Variants of a minibinder for an ATP-dependent zinc protease

The target is the ATP-dependent zinc protease from Rubritalea; the sequence shown may be only one domain of it.

Target sequence: MIRHRLLSTLFLSGFCIAPPSMAEEVETANEVITMGEVEAIGIVEARWHYPARIDTGATTSSIHAEKVEAFERDGEDWVRFELVNPQEKGKAKVLEKRVVRVAEIKRHGAESQKRYVVKLKARFAGREPVLEFSLADRSGYTYPLLVGRNLLRGAVVVDVSQKEVLKVKPFKKGGKK

Starting minibinder, the first baseline: MKPYKVIITKDGKEVKVLEVVSSNSVEVDGVEYQIFNQGKSVEVEVDNLDVDFDVKQISEDEVEVIV

Predicted structure:
């Protein structure tokens, strides 16, 4: 029973030099995940892990998509697109997703471009959050997936001296079920 | 890839200078500008906003973003 008062004297003054263990119980922090500059990130809808560049300079993640075609369904804006993965040559996954928003991209001497943003479920480090991904032509880049701060926010530290430090949880093959 | 110098201007005044090796971002007046070095050009992306901005190449490695 003494534990509660425990150390309140010691602890409530806070603030004096307390036993180390008391300081350790003052705050609860989110678990910190370390990523390297490149990681394998799963996209659940595709059931693929993508080689991904981890980019703290980007606000929103983006994924290589082909044959991007907007359409209307039930009074809402939708986009149809193909996901491809350099590790799965000759295969494409056709998806249809609601358009969350449209981003505008500009550069000198070119017309403004629009990119559709959709929600996809990512898989990494035992987590499967639903996140926003911009559909982009990344055919000129090494990595088909760019991970931005919308995935990293909250509990990720990026160590650019490392690569592929996350354990990969594979997608299960189809069973008899 | 060589860095780009990116100068953000508003109302004719320099509000920020960035060095962009691969990508960077800056918030001006509640708007997030994502900036990507493409080697011979810079792309600037603004999510889901009717924001009037422009991108002007100053030199081979220098760009102005007018917000």
């Amino acid at each position: 029973m003494i534990r509660h008062r425990l150390l309140s004297t010691l602890f409530l003054s806070g603030f004096c030099i307390a036993p180390p263990s008391m300081a350790e119980e003052v705050e609860t922090a989110n678990e910190v995940i370390t990523m390297g500059e490149v990681e394998a990130i799963g996209i659940v809808e595709a059931r693929w892990h993508y080689p991904a560049r981890i980019d703290t300079g980007a606000t929103t993640s983006s994924i290589h998509a082909e044959k991007v075609e907007a359409f209307e369904r039930d009074g809402e804006d939708w986009v149809r697109f193909e996901l491809v993965n350099p590790q799965e040559k000759g295969k494409a996954k056709v998806l249809e997703k609601r358009v969350v928003r449209v981003a505008e991209i500009k550069r000198h001497g070119a017309e403004s471009q629009k990119r559709y943003v959709v929600k996809l479920k990512a898989r990494f480090a035992g987590r499967e959050p639903v996140l926003e991904f911009s559909l982009a032509d990344r055919s000129g880049y090494t990595y088909p997936l760019l991970v931005g701060r919308n995935l990293l926010r909250g509990a990720v530290v990026v160590d650019v001296s490392q690569k592929e430090v996350l354990k990969v949880k594979p997608f299960k093959k189809g069973g008899k079920k | 890839m060589k860095p780009y110098k990116v100068i953000i201007t508003k109302d004719g005044k320099e509000v920020k200078v960035l060095e962009v090796v691969s990508s960077n971002s800056v918030e001006v007046d509640g708007v997030e500008y994502q900036i990507f070095n493409q080697g011979k050009s810079v792309e600037v992306e603004v999510d889901n906003l009717d924001v009037d901005f422009d991108v002007k190449q100053i030199s081979e490695d220098e760009v102005e973003v007018i917000v």

The complexes described here are modelled, and every effect on binding is a computational call that rests on how a structure prediction model judged the interface; nothing was measured.

The first variant carried two substitutions, p.Ser23Asn in strand 3 and p.Val44Ile in strand 5 of the binder. Together they were predicted to impair binding, so the baseline stayed as it was. Ser23 had hydrogen-bonded to target Asp55; Asn23 kept that bond and added one to the backbone of target Ala58. Ile44 preserved the backbone pairing with target Lys106. Elsewhere, binder Gln34 lost its hydrogen bond to the backbone of target Thr60, which may account for part of the drop. The two substitutions cannot be judged separately.

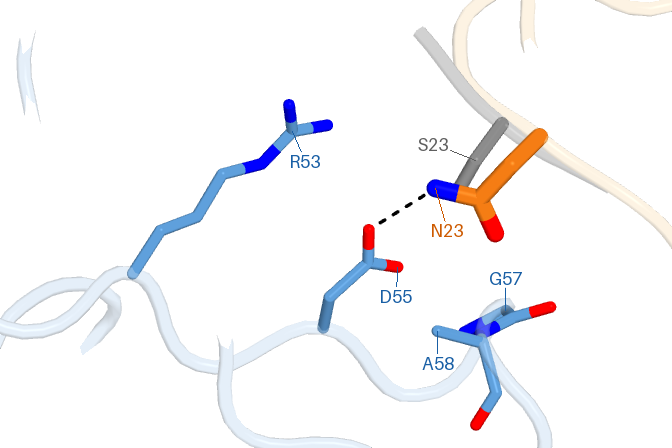
Close-up of p.Ser23Asn, with the old side chain in gray, the new one in orange and target residues Arg53, Asp55, Gly57 and Ala58 in blue. Only one of the repeated predictions is pictured each time, with dashes for its possible hydrogen bonds; the text follows the consensus of the predictions, so the two can differ.

Next came p.Gln38Val, in a binder loop. Its predicted effect was close to neutral, and the baseline was kept. Gln38 had hydrogen-bonded to target Tyr141 and lain against its ring. Val38, which has no polar group to offer, made only slight contact with Tyr141 and target Arg107. The lost hydrogen bond therefore seems to have been worth little in the model.

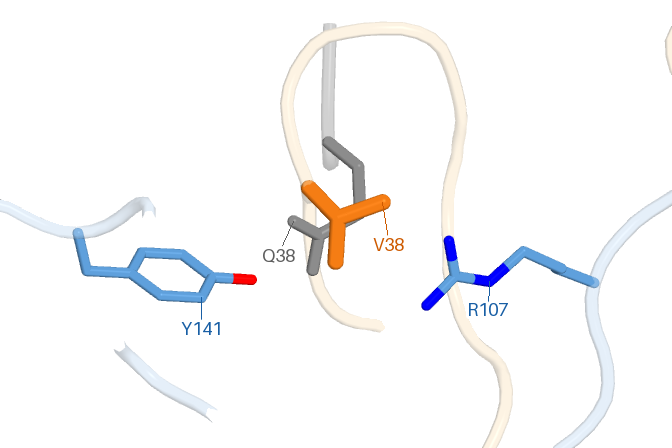
Close-up of p.Gln38Val beside target residues Arg107 and Tyr141.

Another variant paired p.Asn24Gly in strand 3 with p.Val55Met in strand 6. The predicted effect was negative, and neither substitution was carried forward. Asn24 had touched target Gly57 only lightly, whereas Val55 had packed against target Lys106 and Arg107. In the variant, the model could not place either new residue reliably. Methionine is longer and more flexible than valine, which may have disturbed the packing at position 55, but the loss cannot be assigned to one substitution.

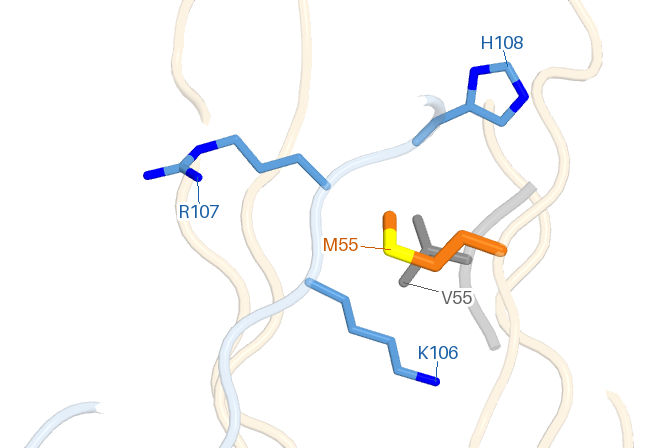
Close-up of p.Val55Met beside target residues Lys106, Arg107 and His108.

The loop substitutions p.Ser41Asp and p.Asp47Ser were then made together. This variant was predicted to improve binding and became the new baseline. Asp47 had formed a salt bridge with target Arg101; Ser47 replaced it with a hydrogen bond to the same arginine. Position 41 made slight contact with target Arg107 both before and after, though aspartate now brought a negative charge near that positive one, a plausible source of some of the gain. Binder Ser22 also gained a hydrogen bond to target Asp55, while binder Glu32 lost its salt bridge with target Arg149. How much each substitution contributed is unknown.

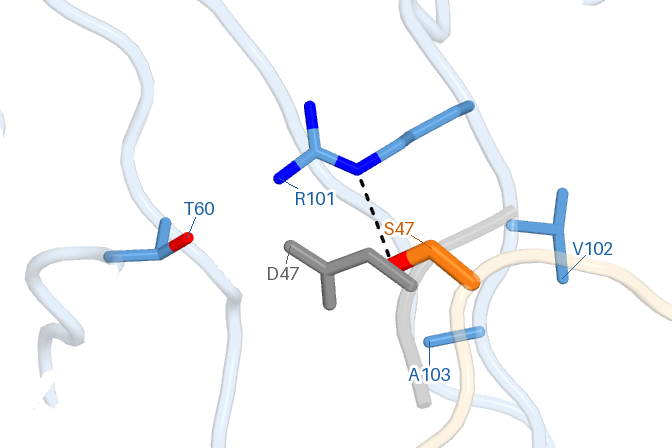
Close-up of p.Asp47Ser beside target residues Thr60, Arg101, Val102 and Ala103.

Two aspartates came next: p.Ser25Asp in strand 3 and p.Glu45Asp in strand 5. The predicted effect was strongly negative, and the baseline was unchanged. Ser25 had hydrogen-bonded to target Thr59 and Arg149. Glu45 had packed on target Ala103 and Ile105 and formed a salt bridge with target Arg115. Neither aspartate was given a dependable position, so the contacts do not show why the pair failed, even though an acid near Arg149 might have looked attractive on charge alone.

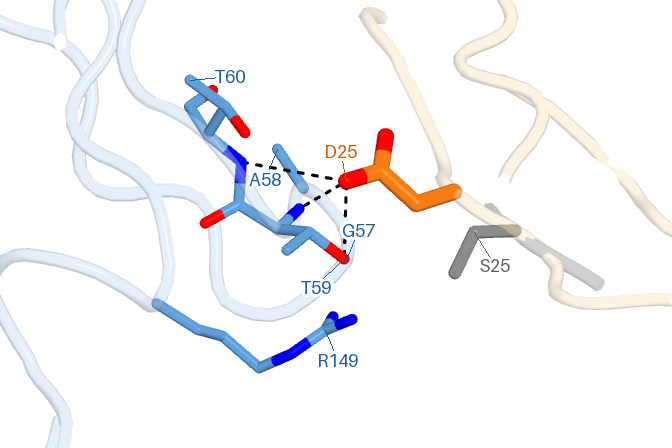
Close-up of p.Ser25Asp beside target residues Gly57, Ala58, Thr59, Thr60 and Arg149.

The substitution p.Ser22Arg lay in the loop just before strand 3. It was predicted to improve binding, and the variant carrying it became the baseline. Ser22 had made a hydrogen bond to target Asp55. Arg22 gave that up and packed along target Arg53 and Asp55 instead, while binder Glu43 lost its packing on target Arg107. Attraction between the new positive charge and Asp55 may have helped, outweighing the cost of sitting close to the like-charged Arg53.

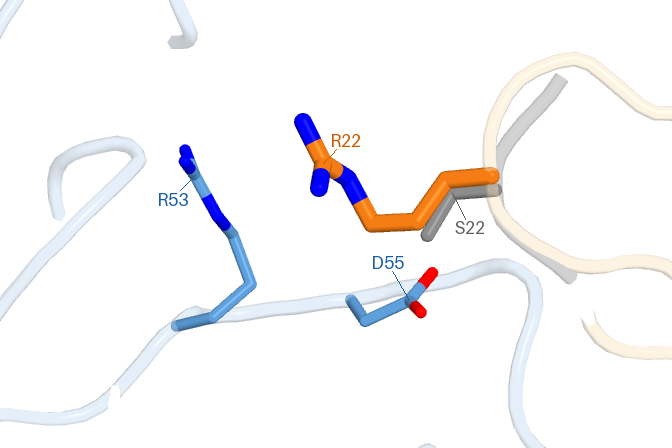
Close-up of p.Ser22Arg beside target residues Arg53 and Asp55.

In the following variant, p.Phe53Trp in a loop was joined by p.Gln57Asn in strand 6. No clear change in binding was predicted, and the baseline was retained. Phe53 had packed on target Lys106 and bonded to it through its own backbone. Trp53 kept both contacts, and added packing and a hydrogen bond to target Glu104. Asn57 held on to the packing on target His108 and the backbone hydrogen bond to it that Gln57 had made. The extra tryptophan contacts brought no predicted benefit in this pairing, and the contacts do not say why.

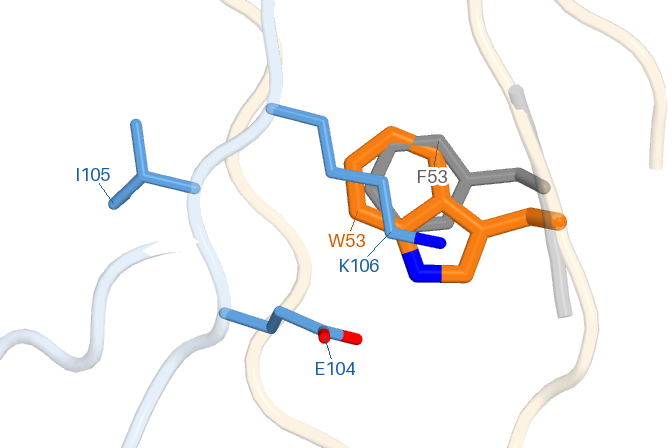
Close-up of p.Phe53Trp beside target residues Glu104, Ile105 and Lys106.

Position 34 in strand 4 was changed by p.Gln34Glu, together with p.Leu49Ile in a loop. Binding was predicted to be impaired, and the baseline stood. Glu34 was modelled with the same contacts as Gln34: side-chain hydrogen bonds to the backbone of target Thr59 and Thr60, and packing on Thr59. Leu49 had packed on target Val102 and Glu104, but Ile49 reached only Val102. That lost packing could have mattered, though this variant alone cannot separate it from the change at position 34.

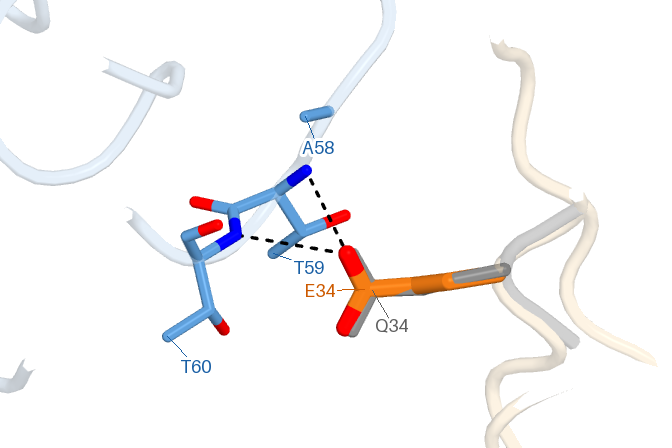
Close-up of p.Gln34Glu, from the variant that also carried p.Leu49Ile, beside target residues Ala58, Thr59 and Thr60.

Position 25 was revisited with p.Ser25Arg on its own. This substitution was predicted to impair binding severely, and it was not adopted. Ser25 had hydrogen-bonded to target Arg149; Arg25 packed against that residue instead, placing two positive charges close together. Binder Ser23 also lost its hydrogen bonds to the backbone of target Gly57 and Ala58, although binder Phe36 gained packing on Ala58. Repulsion between the arginines is the likeliest reason for the fall.

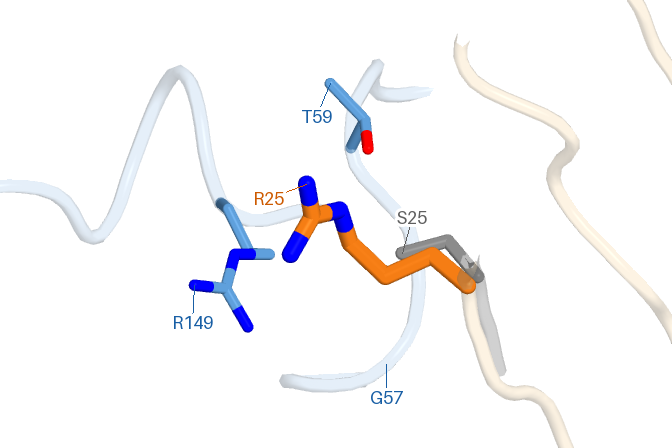
Close-up of p.Ser25Arg beside target residues Gly57, Thr59 and Arg149.

With Leu49 left in place, p.Gln34Glu was tried alone. The predicted effect was again negative, and the baseline did not change. Glutamate was still modelled with the same hydrogen bonds to the backbone of target Thr59 and Thr60 and the same packing on Thr59, so the listed contacts do not explain the result. Replacing a neutral amide with a negative charge may be what cost it. This variant shows that p.Gln34Glu is enough by itself to produce a predicted loss; whether p.Leu49Ile adds to it remains open.

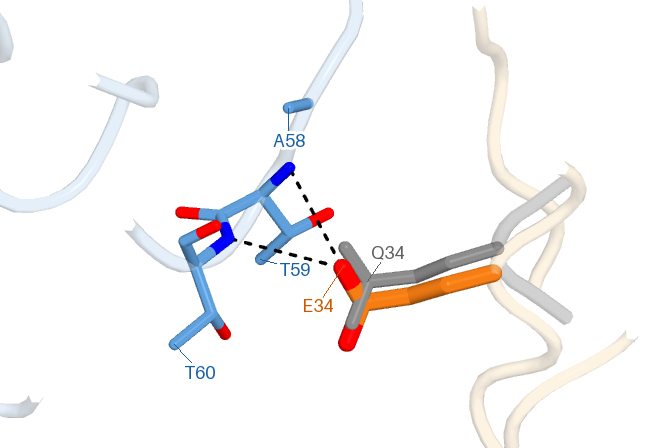
Close-up of p.Gln34Glu as a single substitution beside target residues Ala58, Thr59 and Thr60.

Histidine was placed at the same position in a variant combining p.Gln34His with p.Lys56Glu in strand 6. A large loss of binding was predicted, and the baseline was kept. His34 still packed on target Thr59 but made neither of glutamine's hydrogen bonds to the backbone of Thr59 and Thr60, a likely part of the problem. Lys56 had only grazed target His108, whereas Glu56 hydrogen-bonded to it. Binder Asp52 gained a salt bridge with target Lys106, and binder Glu43 gained packing on target Arg107. These additions did not rescue the pair, whose separate effects are unresolved.

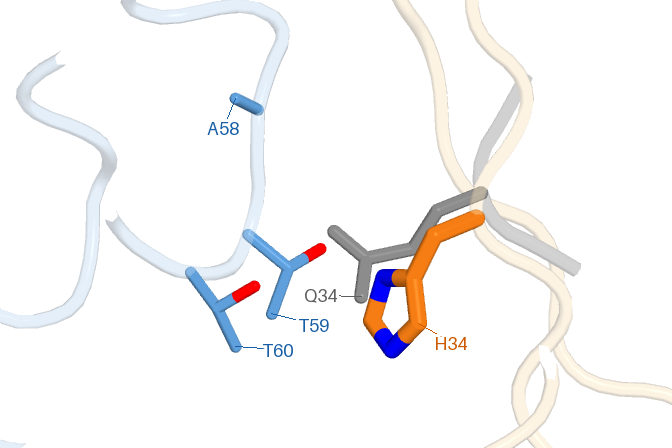
Close-up of p.Gln34His beside target residues Ala58, Thr59 and Thr60.

The serine now at position 47 was replaced in p.Ser47Thr. Despite the small chemical change, the variant was predicted to impair binding and was set aside. Ser47 had both hydrogen-bonded to and packed on target Arg101. Thr47 packed on Arg101 and target Ala103, but the hydrogen bond was gone. The added methyl group may have made the side chain too bulky to keep that bond. Extra packing between binder Glu43 and target Arg107 did not make up the difference.

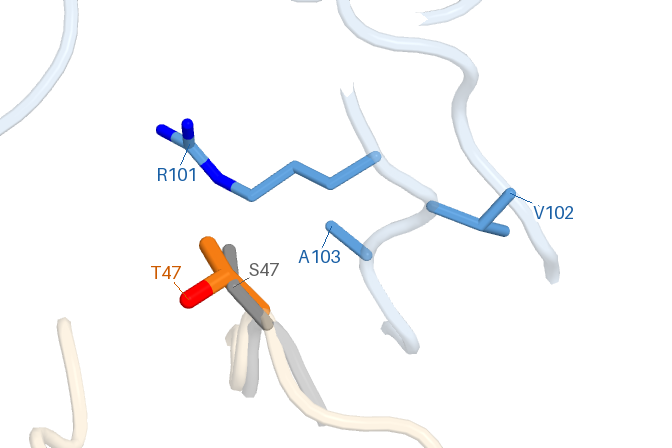
Close-up of p.Ser47Thr beside target residues Arg101, Val102 and Ala103.

A shorter acid was tested at position 34 with p.Gln34Asp. Its predicted effect was negative, leaving the baseline in place. Asp34 packed on target Ala58 and Thr59 and hydrogen-bonded to both the backbone and side chain of Thr59, but lost Gln34's bond to the backbone of target Thr60. Binder Ser23 lost hydrogen bonds to the backbone of target Gly57 and Ala58, and binder Glu32 lost one to Thr59. Aspartate is shorter than glutamine as well as charged, which may explain the poorer set of polar contacts.

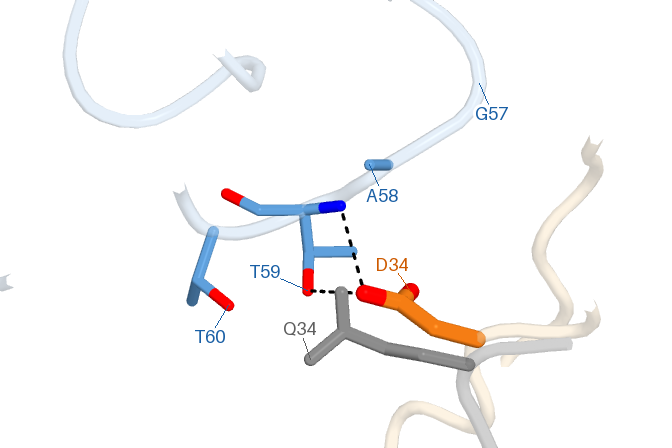
Close-up of p.Gln34Asp beside target residues Gly57, Ala58, Thr59 and Thr60.

With p.Gln34Trp, the same position received a large aromatic side chain. Binding was predicted to be much weaker, so glutamine remained in the baseline. The model offered no trustworthy placement for Trp34, and none of Gln34's hydrogen bonds to target Thr59 and Thr60 could be assumed to survive. Tryptophan's bulk is a reasonable suspect, since it far exceeds that of the side chain it replaced.

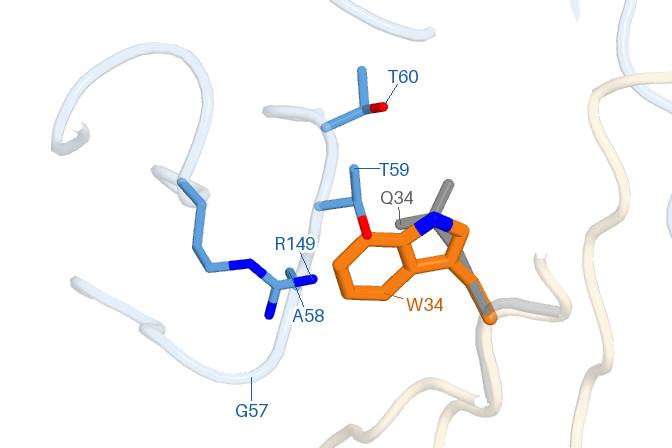
Close-up of p.Gln34Trp, with the variant laid onto the earlier design's pose, beside target residues Gly57, Ala58, Thr59, Thr60 and Arg149.

In strand 5, p.Val44Asn replaced a nonpolar side chain with a polar one. The predicted effect was strongly negative, and the substitution was dropped. Val44 had met target Lys106 through hydrogen bonding between the two backbones. For Asn44 the model gave no position firm enough to show that pairing intact. A polar side chain may suit this strand position poorly, but the contacts cannot confirm it.

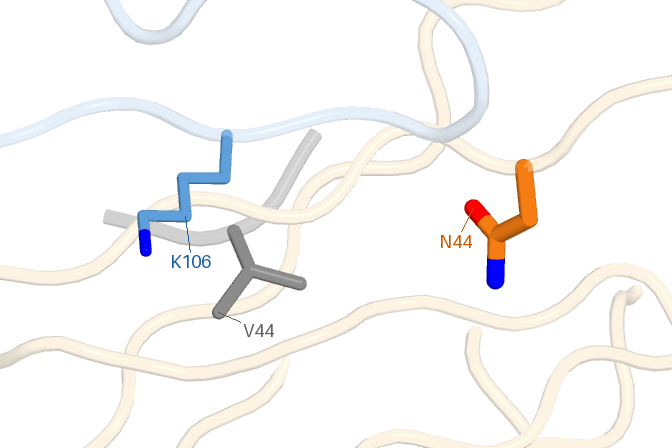
Close-up of p.Val44Asn, with the variant laid onto the earlier design's pose, beside target residue Lys106.

One residue along, p.Glu45Met removed a negative charge from strand 5. It was predicted to improve binding, and the resulting variant became the baseline. Glu45 had packed on target Ala103 and Ile105 and formed a salt bridge with target Arg115. Met45 lost the salt bridge but kept the packing. Binder Ser23 also lost a hydrogen bond to the backbone of target Gly57, and binder Gln34 lost one to that of target Thr59. A nonpolar side chain against Ala103 and Ile105 probably suited the surface better than a charged one.

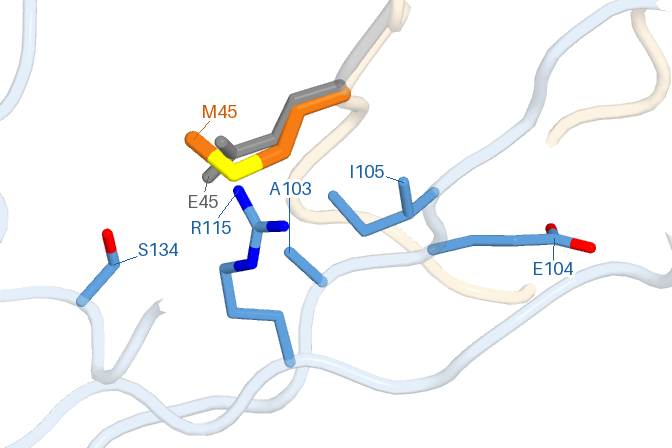
Close-up of p.Glu45Met beside target residues Ala103, Glu104, Ile105, Arg115 and Ser134.

Still in strand 5, p.Val46Arg introduced a positive charge opposite target Glu104. Even so, binding was predicted to be impaired, and Val46 stayed in the baseline. The backbone pairing with Glu104 persisted, and Arg46 added a salt bridge to it. Binder Gln34 regained its bond to the backbone of target Thr59, binder Asp52 formed a salt bridge with target Lys106, and binder Phe53 packed on Glu104. On contacts alone this variant looks richer than the baseline, so they do not account for the loss.

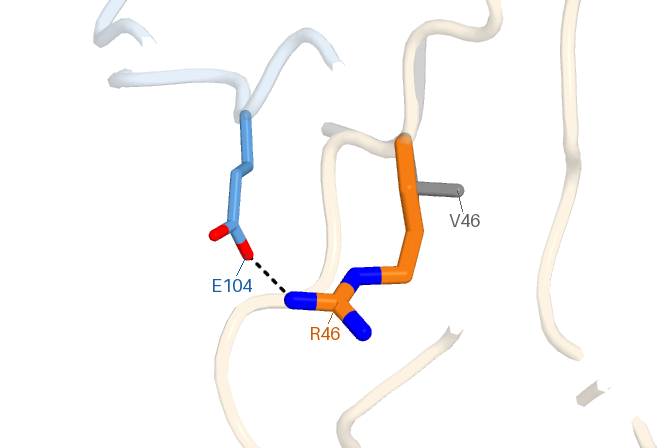
Close-up of p.Val46Arg beside target residue Glu104.

At position 56 in strand 6, p.Lys56Tyr exchanged a flexible, charged side chain for an aromatic one. The variant was predicted to bind far less well, and the baseline was left unchanged. Lys56 had made only slight contact with target His108. The model could not settle Tyr56 into a credible position, so there is no new contact to interpret. The rigid ring may fit badly here, but that is only a guess.

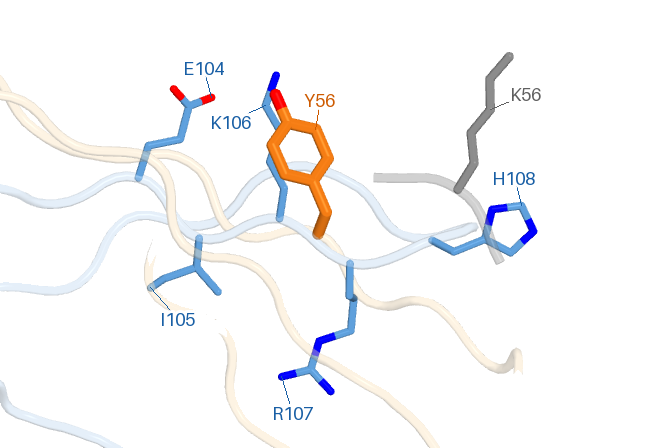
Close-up of p.Lys56Tyr, with the variant laid onto the earlier design's pose, beside target residues Glu104, Ile105, Lys106, Arg107 and His108.

The best design overall was therefore the baseline set by p.Glu45Met, which also carries p.Ser22Arg, p.Ser41Asp and p.Asp47Ser. Compared with the starting minibinder, its predicted improvement is large. In its modelled complex, Asp41 forms a salt bridge with target Arg107, and Glu32 again has one with target Arg149.

Final minibinder: MKPYKVIITKDGKEVKVLEVVRSNSVEVDGVEYQIFNQGKDVEVMVSNLDVDFDVKQISEDEVEVIV

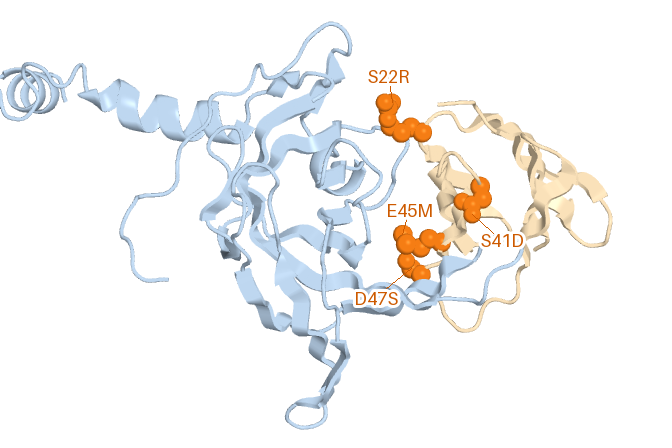
The whole final complex, with the target in pale blue, the binder in pale orange and the side chains that differ from the starting design shown as orange spheres.

The predictions favor a binder that lines up strand 5 with the target's strand around Glu104 to Lys106. Val44 and Val46 carry that backbone pairing. Asparagine at 44 was predicted to be very damaging, and arginine at 46 was unfavorable despite its salt bridge. Between them, position 45 favors a nonpolar side chain such as methionine against target Ala103 and Ile105.

Around target Thr59 and Thr60, position 34 favors glutamine: neutral, polar and able to bond to the target's backbone. Glutamate, aspartate and tryptophan each lowered the prediction alone, as did histidine in a paired variant. Position 25, facing target Arg149, favors small, polar serine. Arginine there should be avoided; aspartate also appeared in a poor variant, but alongside another substitution.

At the edges, arginine at 22 is favored near target Asp55. Serine at 47 is preferred to threonine beside target Arg101, and its apparent advantage over aspartate is less certain because p.Ser41Asp arrived with it. An acid at 41 makes sense near target Arg107, with the same reservation. Position 38 tolerated the loss of its polar group, while tyrosine at 56 is best avoided.

The broader lesson is that an added contact is not automatically a gain. Several variants acquired salt bridges, hydrogen bonds or packing and were still predicted to bind less well, so a new side chain has to suit its surroundings in size and charge as well as reach a partner.